The starting design was a nanobody of 120 residues, modeled against a putative RNase H-like HicB family nuclease from Alphaproteobacteria, possibly a single domain of that protein. Its CDR3 loop lay along a target strand, while its framework rested against a neighboring helix.

Target sequence: MLYYGILDGSGEVWGVRIPDLPGCHGGGATAAAAIADALTAAAEWIGDGEAPQPRPMVEVVALAEAGDVVVMVPVQRDAGL

Starting nanobody: QVQLQESGGGLVQAGGSLRLSCAASGSISRIEMMGWYRQAPGKEREFVAGILRDGTTSYADSVKGRFTISRDNDTVYLQMNSLKPEDTAVYYCAALLLGIDDFILMYTYWGQGTQVTVSS

Co-folded model of the target and the binder:
Amino acid sequence: MLYYGILDGSGEVWGVRIPDLPGCHGGGATAAAAIADALTAAAEWIGDGEAPQPRPMVEVVALAEAGDVVVMVPVQRDAGL
Amino acid sequence: QVQLQESGGGLVQAGGSLRLSCAASGSISRIEMMGWYRQAPGKEREFVAGILRDGTTSYADSVKGRFTISRDNDTVYLQMNSLKPEDTAVYYCAALLLGIDDFILMYTYWGQGTQVTVSS
């Protein structure tokens, strides 16, 4: 499953939100740390549940503000979940 | 790095046509996609049409068959035919650039917007 997240922040305060996973957030002191945290948060958000269908990238871009970065958030799933 | 300037908006009667233009300047060689988004008052911004570096186009269902996106070098056009009052919005040009060292990142650039008003 490939979700698209929105990375925002500056200096030492960074966050990633994933519109298809409501309430799923990653954070960190760098963009890279926030992205890594978001990957973990997405896997935990889904857990053993049914993964929501990702919306297309172009629809996630509509939610981005000036200065935001759209990021790829791949989430691996077991077959048969 | 990338500046986007929209033009071509205006007032038109329903059933009419308009052609929007978006000129990109700056680091344009890294643009992977250019596209058009629109926002009506009190509504969320929505995707309208996009064109990839390889020429692949995509459209929102609400505009398919009426709108055509095209690209000539650093300028993207949106031909809007058979306009309806519900097409009334501010239209924004957008560009997505891949990150230099990290291709999972897509940097988003927006124009200032151009108003399209379709009267019934």

Residues are numbered sequentially along each chain, not by an antibody scheme. In CDR3, I104 and M106 formed backbone hydrogen bonds with target M72 and V70, T108 bonded to the backbone of target D68, and L105 and Y107 lay against target V69. The helix, which presented M57, V58, V61 and A62, was covered by the binder's L96 and its framework residues Y37, F47 and W110.

Nothing was measured in a laboratory: every structure and every effect was a computed prediction. Each mutant was compared with the baseline, the best design up to that point.

The first mutation, M106S, replaced a CDR3 methionine whose side chain reached target Y4, M57 and V70. In the prediction, the mutant looked like a far worse binder than the baseline and was discarded. It could not be placed on the target with confidence. The long nonpolar side chain had probably tied the target's strands and helix into one binding surface, which a short, polar serine could not span.

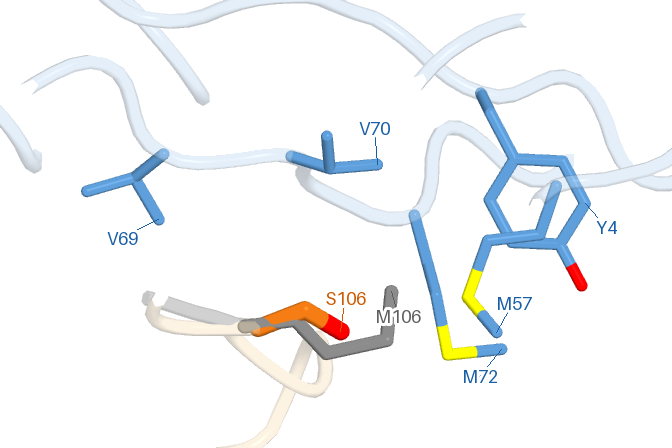
M106S is shown with the old side chain in gray, the new one in orange, and target Y4, M57, V69, V70 and M72 in blue. The close-ups each come from a single predicted structure, whose polar contacts are dashed; a bond that most other predictions lack is treated as absent in the text.

L105F changed the adjacent CDR3 leucine, which rested on V69 and V71 of the target strand. Predicted binding strength seemed lower than for the baseline, so leucine stayed. The phenylalanine kept both valines and also reached target L7, A31 and I35, while binder M106 picked up target M72. These contacts did not explain the decline, but they showed that touching more of the target need not improve a design.

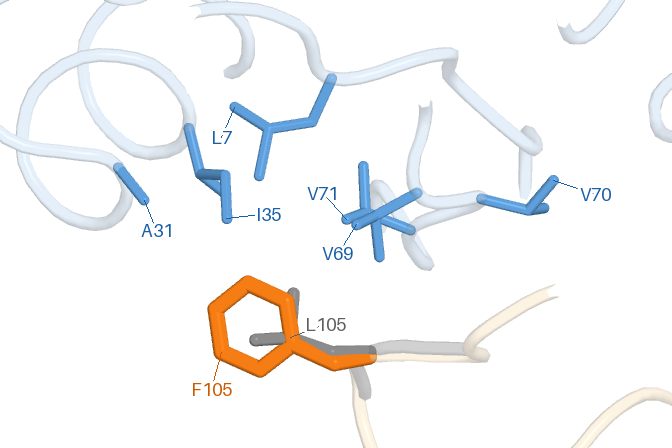
L105F is shown with target L7, A31, I35, V69, V70 and V71.

T108V exchanged a hydroxyl for a methyl group in the CDR3 threonine that hydrogen-bonded to the backbone of target D68. When modeled, this mutation appeared to enhance binding, and the mutant became the baseline. The valine lacked that bond and instead lay against V61 of the target helix. Since threonine and valine are nearly the same shape, the gain probably came from placing a nonpolar group beside a nonpolar surface.

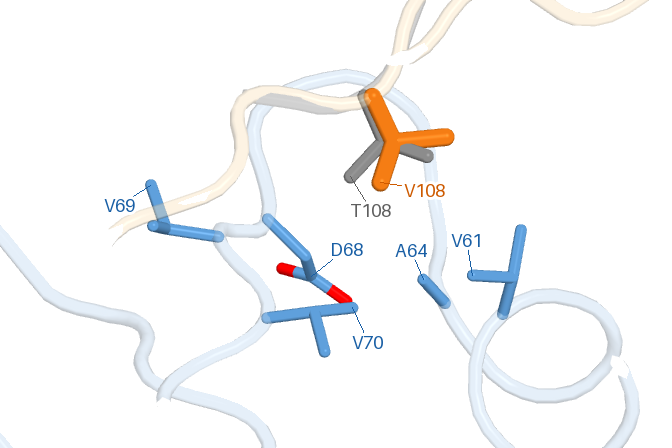
T108V is shown with target V61, A64, D68, V69 and V70.

L96F put an aromatic ring at the base of CDR3, where leucine touched M57 and V61 of the target helix. The mutant was predicted to bind far worse and was dropped. Phenylalanine touched the same residues, but binder M106 lost target Y4, and binder W110 lost a hydrogen bond that it made in the baseline to the backbone of target A64. The bulkier ring may have wedged the surrounding interface out of position.

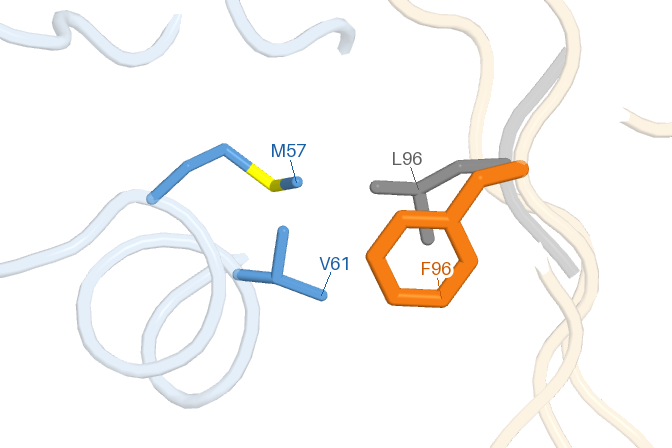
L96F is shown beside target M57 and V61.

V108R placed a long, positively charged side chain where the new CDR3 valine met target V61. The result was a large loss of predicted affinity, and valine was retained. No reliable arrangement of the complex emerged. Arginine was probably too large for the site, and its charge would have been costly to shield from water beside the nonpolar helix.

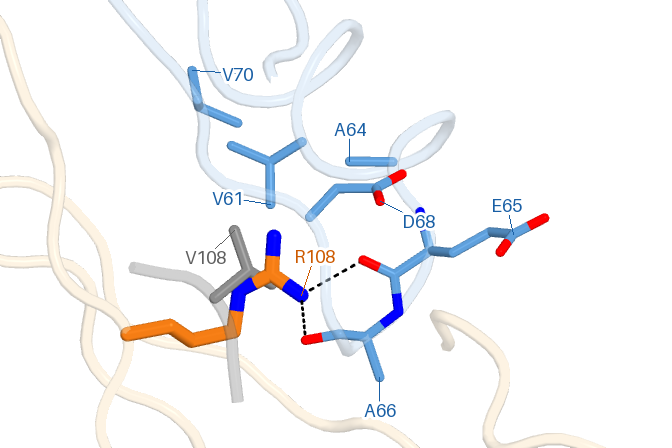
V108R is shown with target V61, A64, E65, A66, D68 and V70.

M33Y altered CDR1, where methionine touched target V58 in the current baseline. The computed strength of binding grew, and the mutation was carried forward with T108V. Tyrosine covered target M57 as well as V58, and binder V108 shifted its contact from target V61 to D68. A broad, rigid ring plausibly fitted this part of the helix better than a flexible chain did.

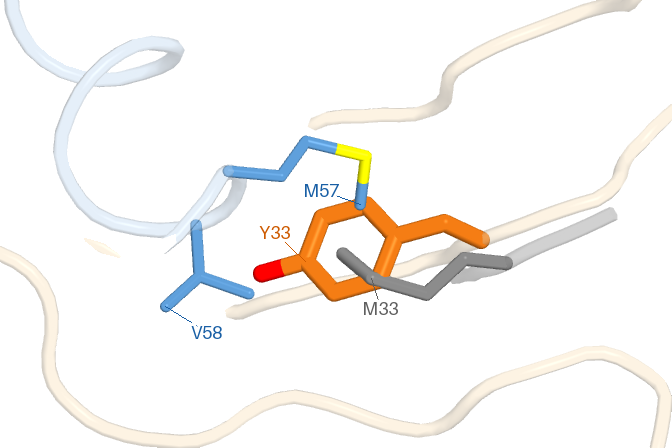
M33Y is shown beside target M57 and V58.

V108I added a carbon to the CDR3 valine, which now sat against target A64 and D68 and shared a backbone hydrogen bond with D68. As modeled, the mutant looked like a worse binder than the baseline and was set aside. Isoleucine touched target V61 and D68, but the A64 contact and the backbone bond were gone, as was the bond from binder W110 to target A64. Even a little extra bulk seemed enough to hold the binder away from this target loop.

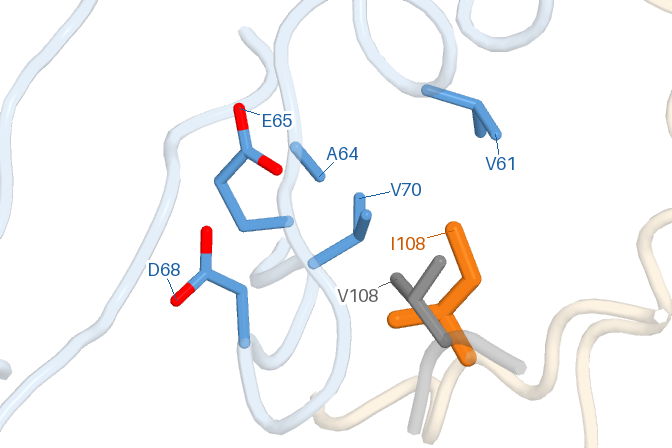
V108I is shown with target V61, A64, E65, D68 and V70.

L96E introduced a negative charge in place of the CDR3 leucine lying on target M57 and V61. Predicted binding strength seemed far lower than for the baseline, which stood unchanged. Glutamate still reached both residues, although binder V108 no longer pressed against target D68. The likely cost was that of removing a carboxylate from water and setting it against side chains that could not compensate for its charge.

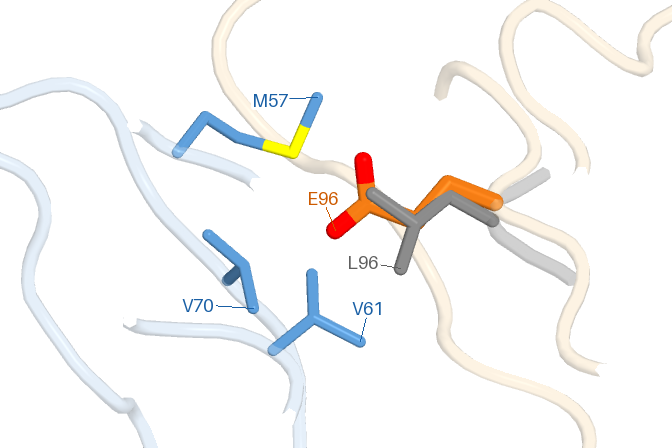
L96E is shown with target M57, V61 and V70.

V108K substituted lysine for the CDR3 valine beside target A64 and D68. In the model, the mutation appeared to impair binding severely, and it was rejected. As with arginine, the binder found no dependable position on the target. The nearby acidic D68 might have suggested a salt bridge, but both results pointed to a tight site unsuited to long, charged side chains.

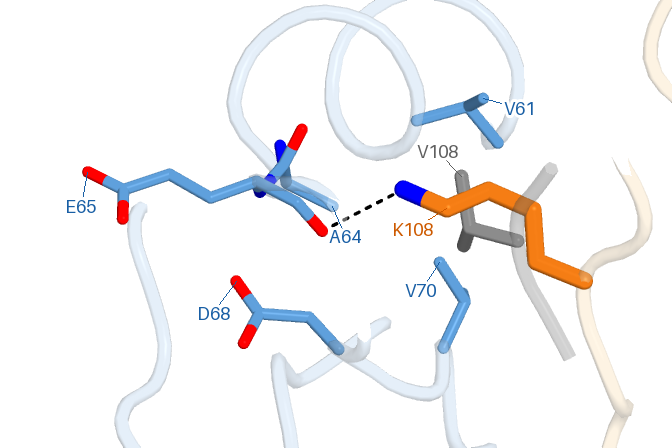
V108K is shown with target V61, A64, E65, D68 and V70.

L96M offered an unbranched, nonpolar alternative to the CDR3 leucine on target M57 and V61. The mutant was expected to bind worse and was dropped. Methionine held only target M57. Binder M106 lost target M57 and gained V71, and binder V108 lost its packing against target D68. Taken with the phenylalanine and glutamate mutants, this suggested that position 96 depended on leucine's shape as well as its nonpolar character.

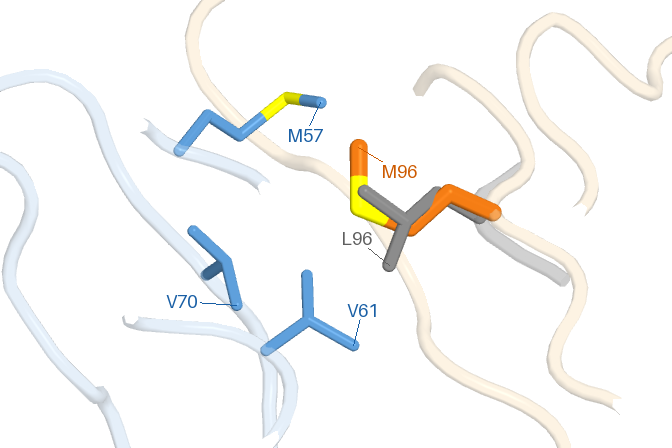
L96M is shown with target M57, V61 and V70.

Y33T put a small, branched residue in place of the CDR1 tyrosine covering target M57 and V58. Predicted affinity fell sharply, so tyrosine remained. Threonine made no lasting contact with the target. Binder I104 settled against target M72, but binder V108 lost its packing on target A64 and D68. Threonine was probably too short to reach the helix, and the missing support seemed to alter how CDR3 sat.

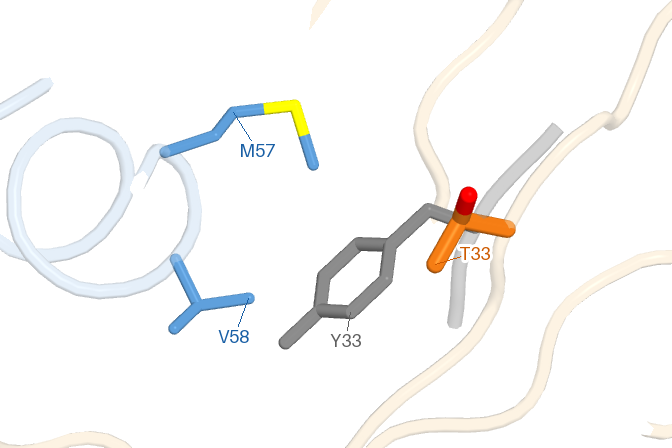
Y33T is shown beside target M57 and V58.

I104S changed a CDR3 isoleucine that, in this baseline, only grazed target V70, V71 and M72. The predicted strength of binding grew, and the mutation joined M33Y and T108V in the baseline. Serine lay against target M72 and formed a backbone hydrogen bond with it, as isoleucine had in the starting design. Because the bond came from the main chain, the smaller side chain probably helped by letting the backbones come together.

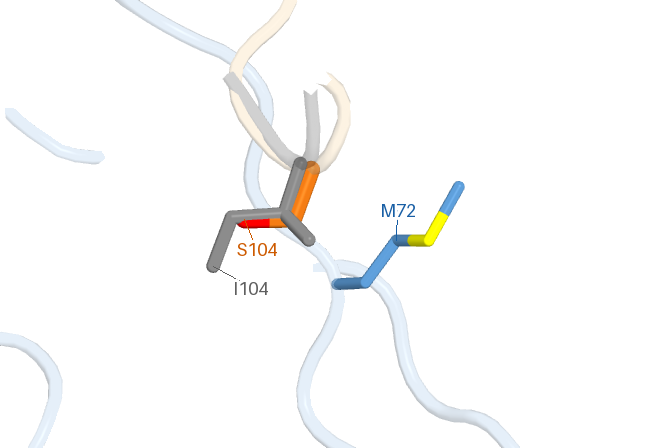
I104S is shown beside target M72.

F103V replaced the preceding CDR3 phenylalanine, which had only a glancing contact with target M72. In the prediction, the mutant looked like neither a better nor a worse binder than the baseline, and it was not adopted. Valine brushed M72 just as lightly, suggesting that the ring had contributed little to the interface.

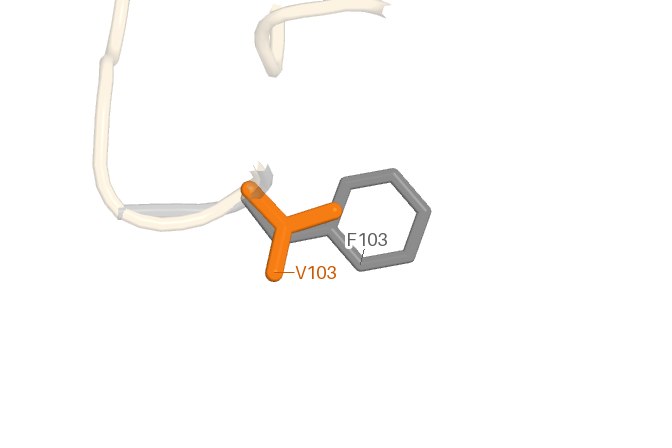
F103V is shown with no target residue near enough to be drawn.

G99V added a side chain at a CDR3 position that had no persistent contact with the target. Computed binding strength seemed lower than for the baseline, and glycine was kept. Valine did not engage the target either, but binder M106 lost target Y4. Glycine permits backbone angles that valine resists, so the mutation may have acted indirectly by reshaping the loop.

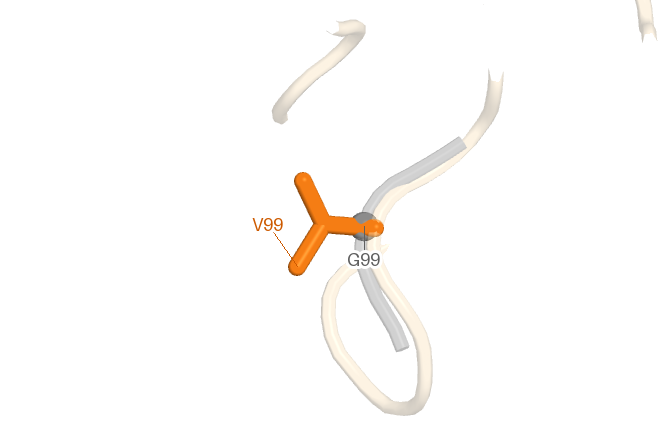
G99V is shown without target residues, none being close enough.

Y33H set a smaller, more polar ring in place of the CDR1 tyrosine on target M57 and V58. When modeled, it appeared to impair binding and was not carried forward. Histidine kept only M57. Binder Y37 also lost its packing on target V58, as did binder V108 on target A64 and D68. The decline was milder than with threonine, consistent with a ring that did part of tyrosine's job.

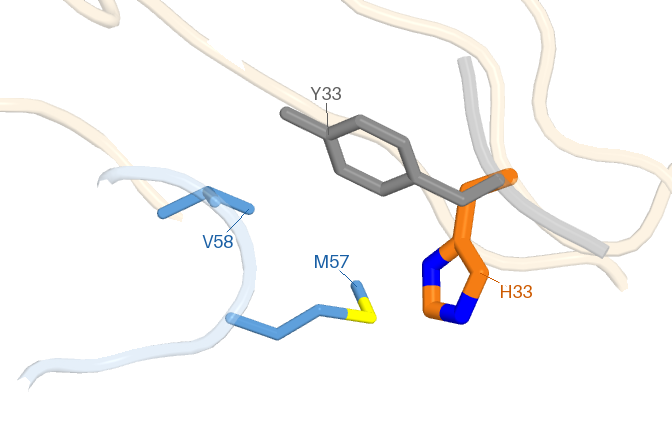
Y33H is shown beside target M57 and V58.

T56S removed a methyl group from a CDR2 threonine that made no regular contact with the target. The prediction showed no real gain or loss in binding, and the baseline stayed as it was. Serine likewise remained clear of the target, which probably explained why this conservative change mattered so little.

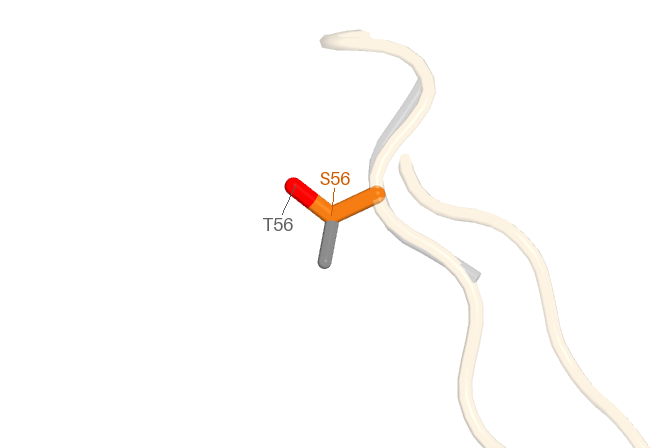
T56S is shown with no target residue in drawing range.

S104N enlarged the CDR3 serine that touched target M72 and paired with its backbone. Predicted affinity was about level with the baseline, so serine was retained. Asparagine only skimmed target V70, V71 and M72, without the backbone bond. Its contacts thus resembled those of isoleucine while its outcome resembled that of serine, so the bond alone could not explain the earlier gain. A polar side chain may simply have suited this position better.

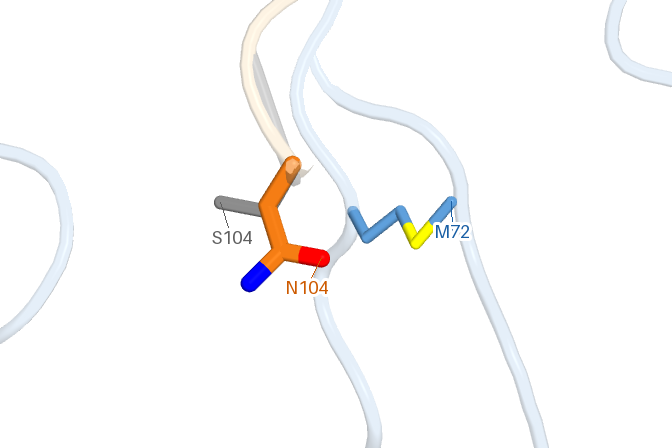
S104N is shown beside target M72.

L105N put an amide of similar size in place of the CDR3 leucine on target V69 and V71. The modeled strength of binding shrank, and leucine stayed. Asparagine touched only V69, binder S104 lost both its bond and its packing with target M72, and binder M106 lost target Y4. Leucine's nonpolar contact probably helped seat this whole stretch of CDR3, although the phenylalanine mutant suggested that size or shape mattered too.

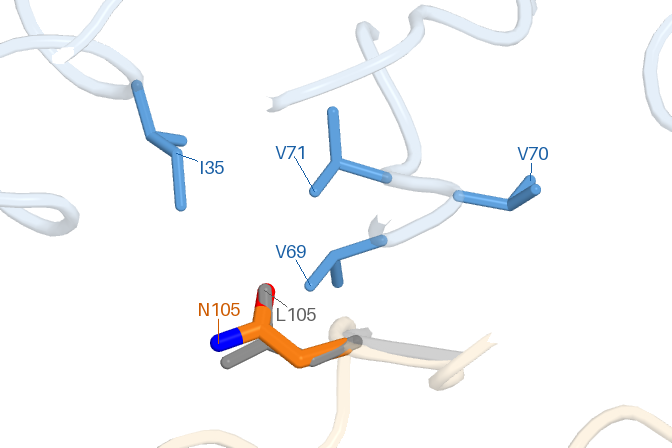
L105N is shown with target I35, V69, V70 and V71.

Y33R brought a flexible, charged side chain to the CDR1 site where tyrosine met target M57 and V58. As predicted, the mutant's binding looked far worse than the baseline's, and it was discarded. Arginine held only M57, while packing was lost between binder Y37 and target V58, and between binder V108 and target A64 and D68. Histidine had lost the same contacts at a smaller cost, so the extra penalty may have come from placing a charge against the nonpolar helix.

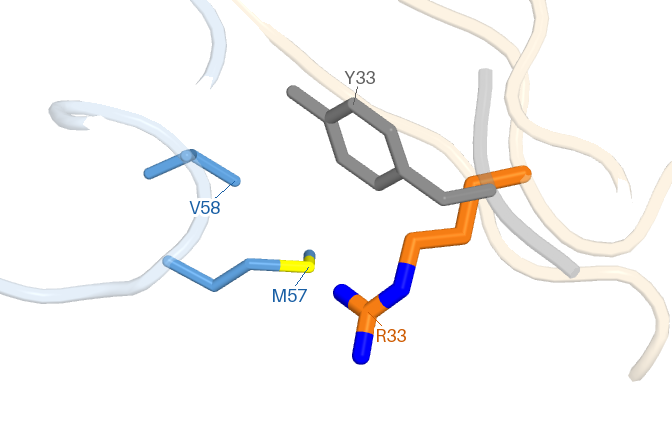
Y33R is shown beside target M57 and V58.

The best design overall carried M33Y, I104S and T108V. It was predicted to bind far better than the starting nanobody, and its interface was modeled with confidence.

Final nanobody: QVQLQESGGGLVQAGGSLRLSCAASGSISRIEYMGWYRQAPGKEREFVAGILRDGTTSYADSVKGRFTISRDNDTVYLQMNSLKPEDTAVYYCAALLLGIDDFSLMYVYWGQGTQVTVSS

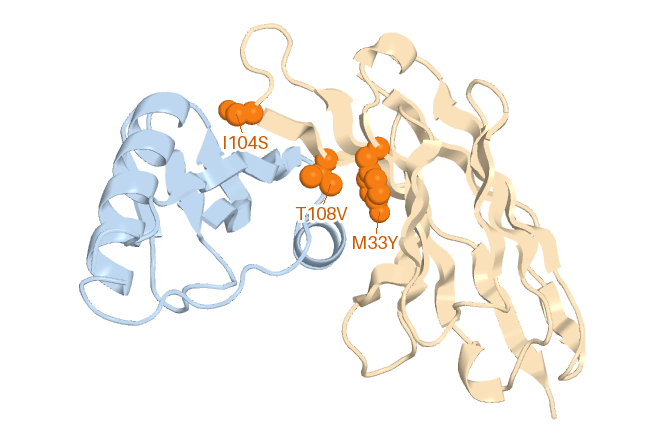
The whole final complex is shown with the target in pale blue, the binder in pale orange, and the side chains changed by M33Y, I104S and T108V as orange spheres.

The predictions favored a binder that covered the target's nonpolar helix while pairing its own backbone with the adjacent strand. Over the helix, they preferred a large, uncharged ring at binder position 33, where tyrosine spanned target M57 and V58, and leucine at position 96 against target M57 and V61. The framework residues Y37, F47 and W110 completed this surface, though none was tested by mutation.

Along the strand, binder S104, M106 and V108 made backbone hydrogen bonds with target M72, V70, and G67 and D68, respectively. The favored side chains were a small polar one at 104, leucine at 105, the long nonpolar methionine at 106 and the compact valine at 108, with the untested Y107 resting on target V69. Glycine was preferred to valine at binder position 99, whereas 56 and 103 tolerated the substitutions tried. Above all, the predictions argued against the charged residues tried at 33, 96 and 108, and against short polar residues at 33 and 106. They also disfavored added bulk at 96, 105 and 108, where a close fit appeared to matter more than a longer reach.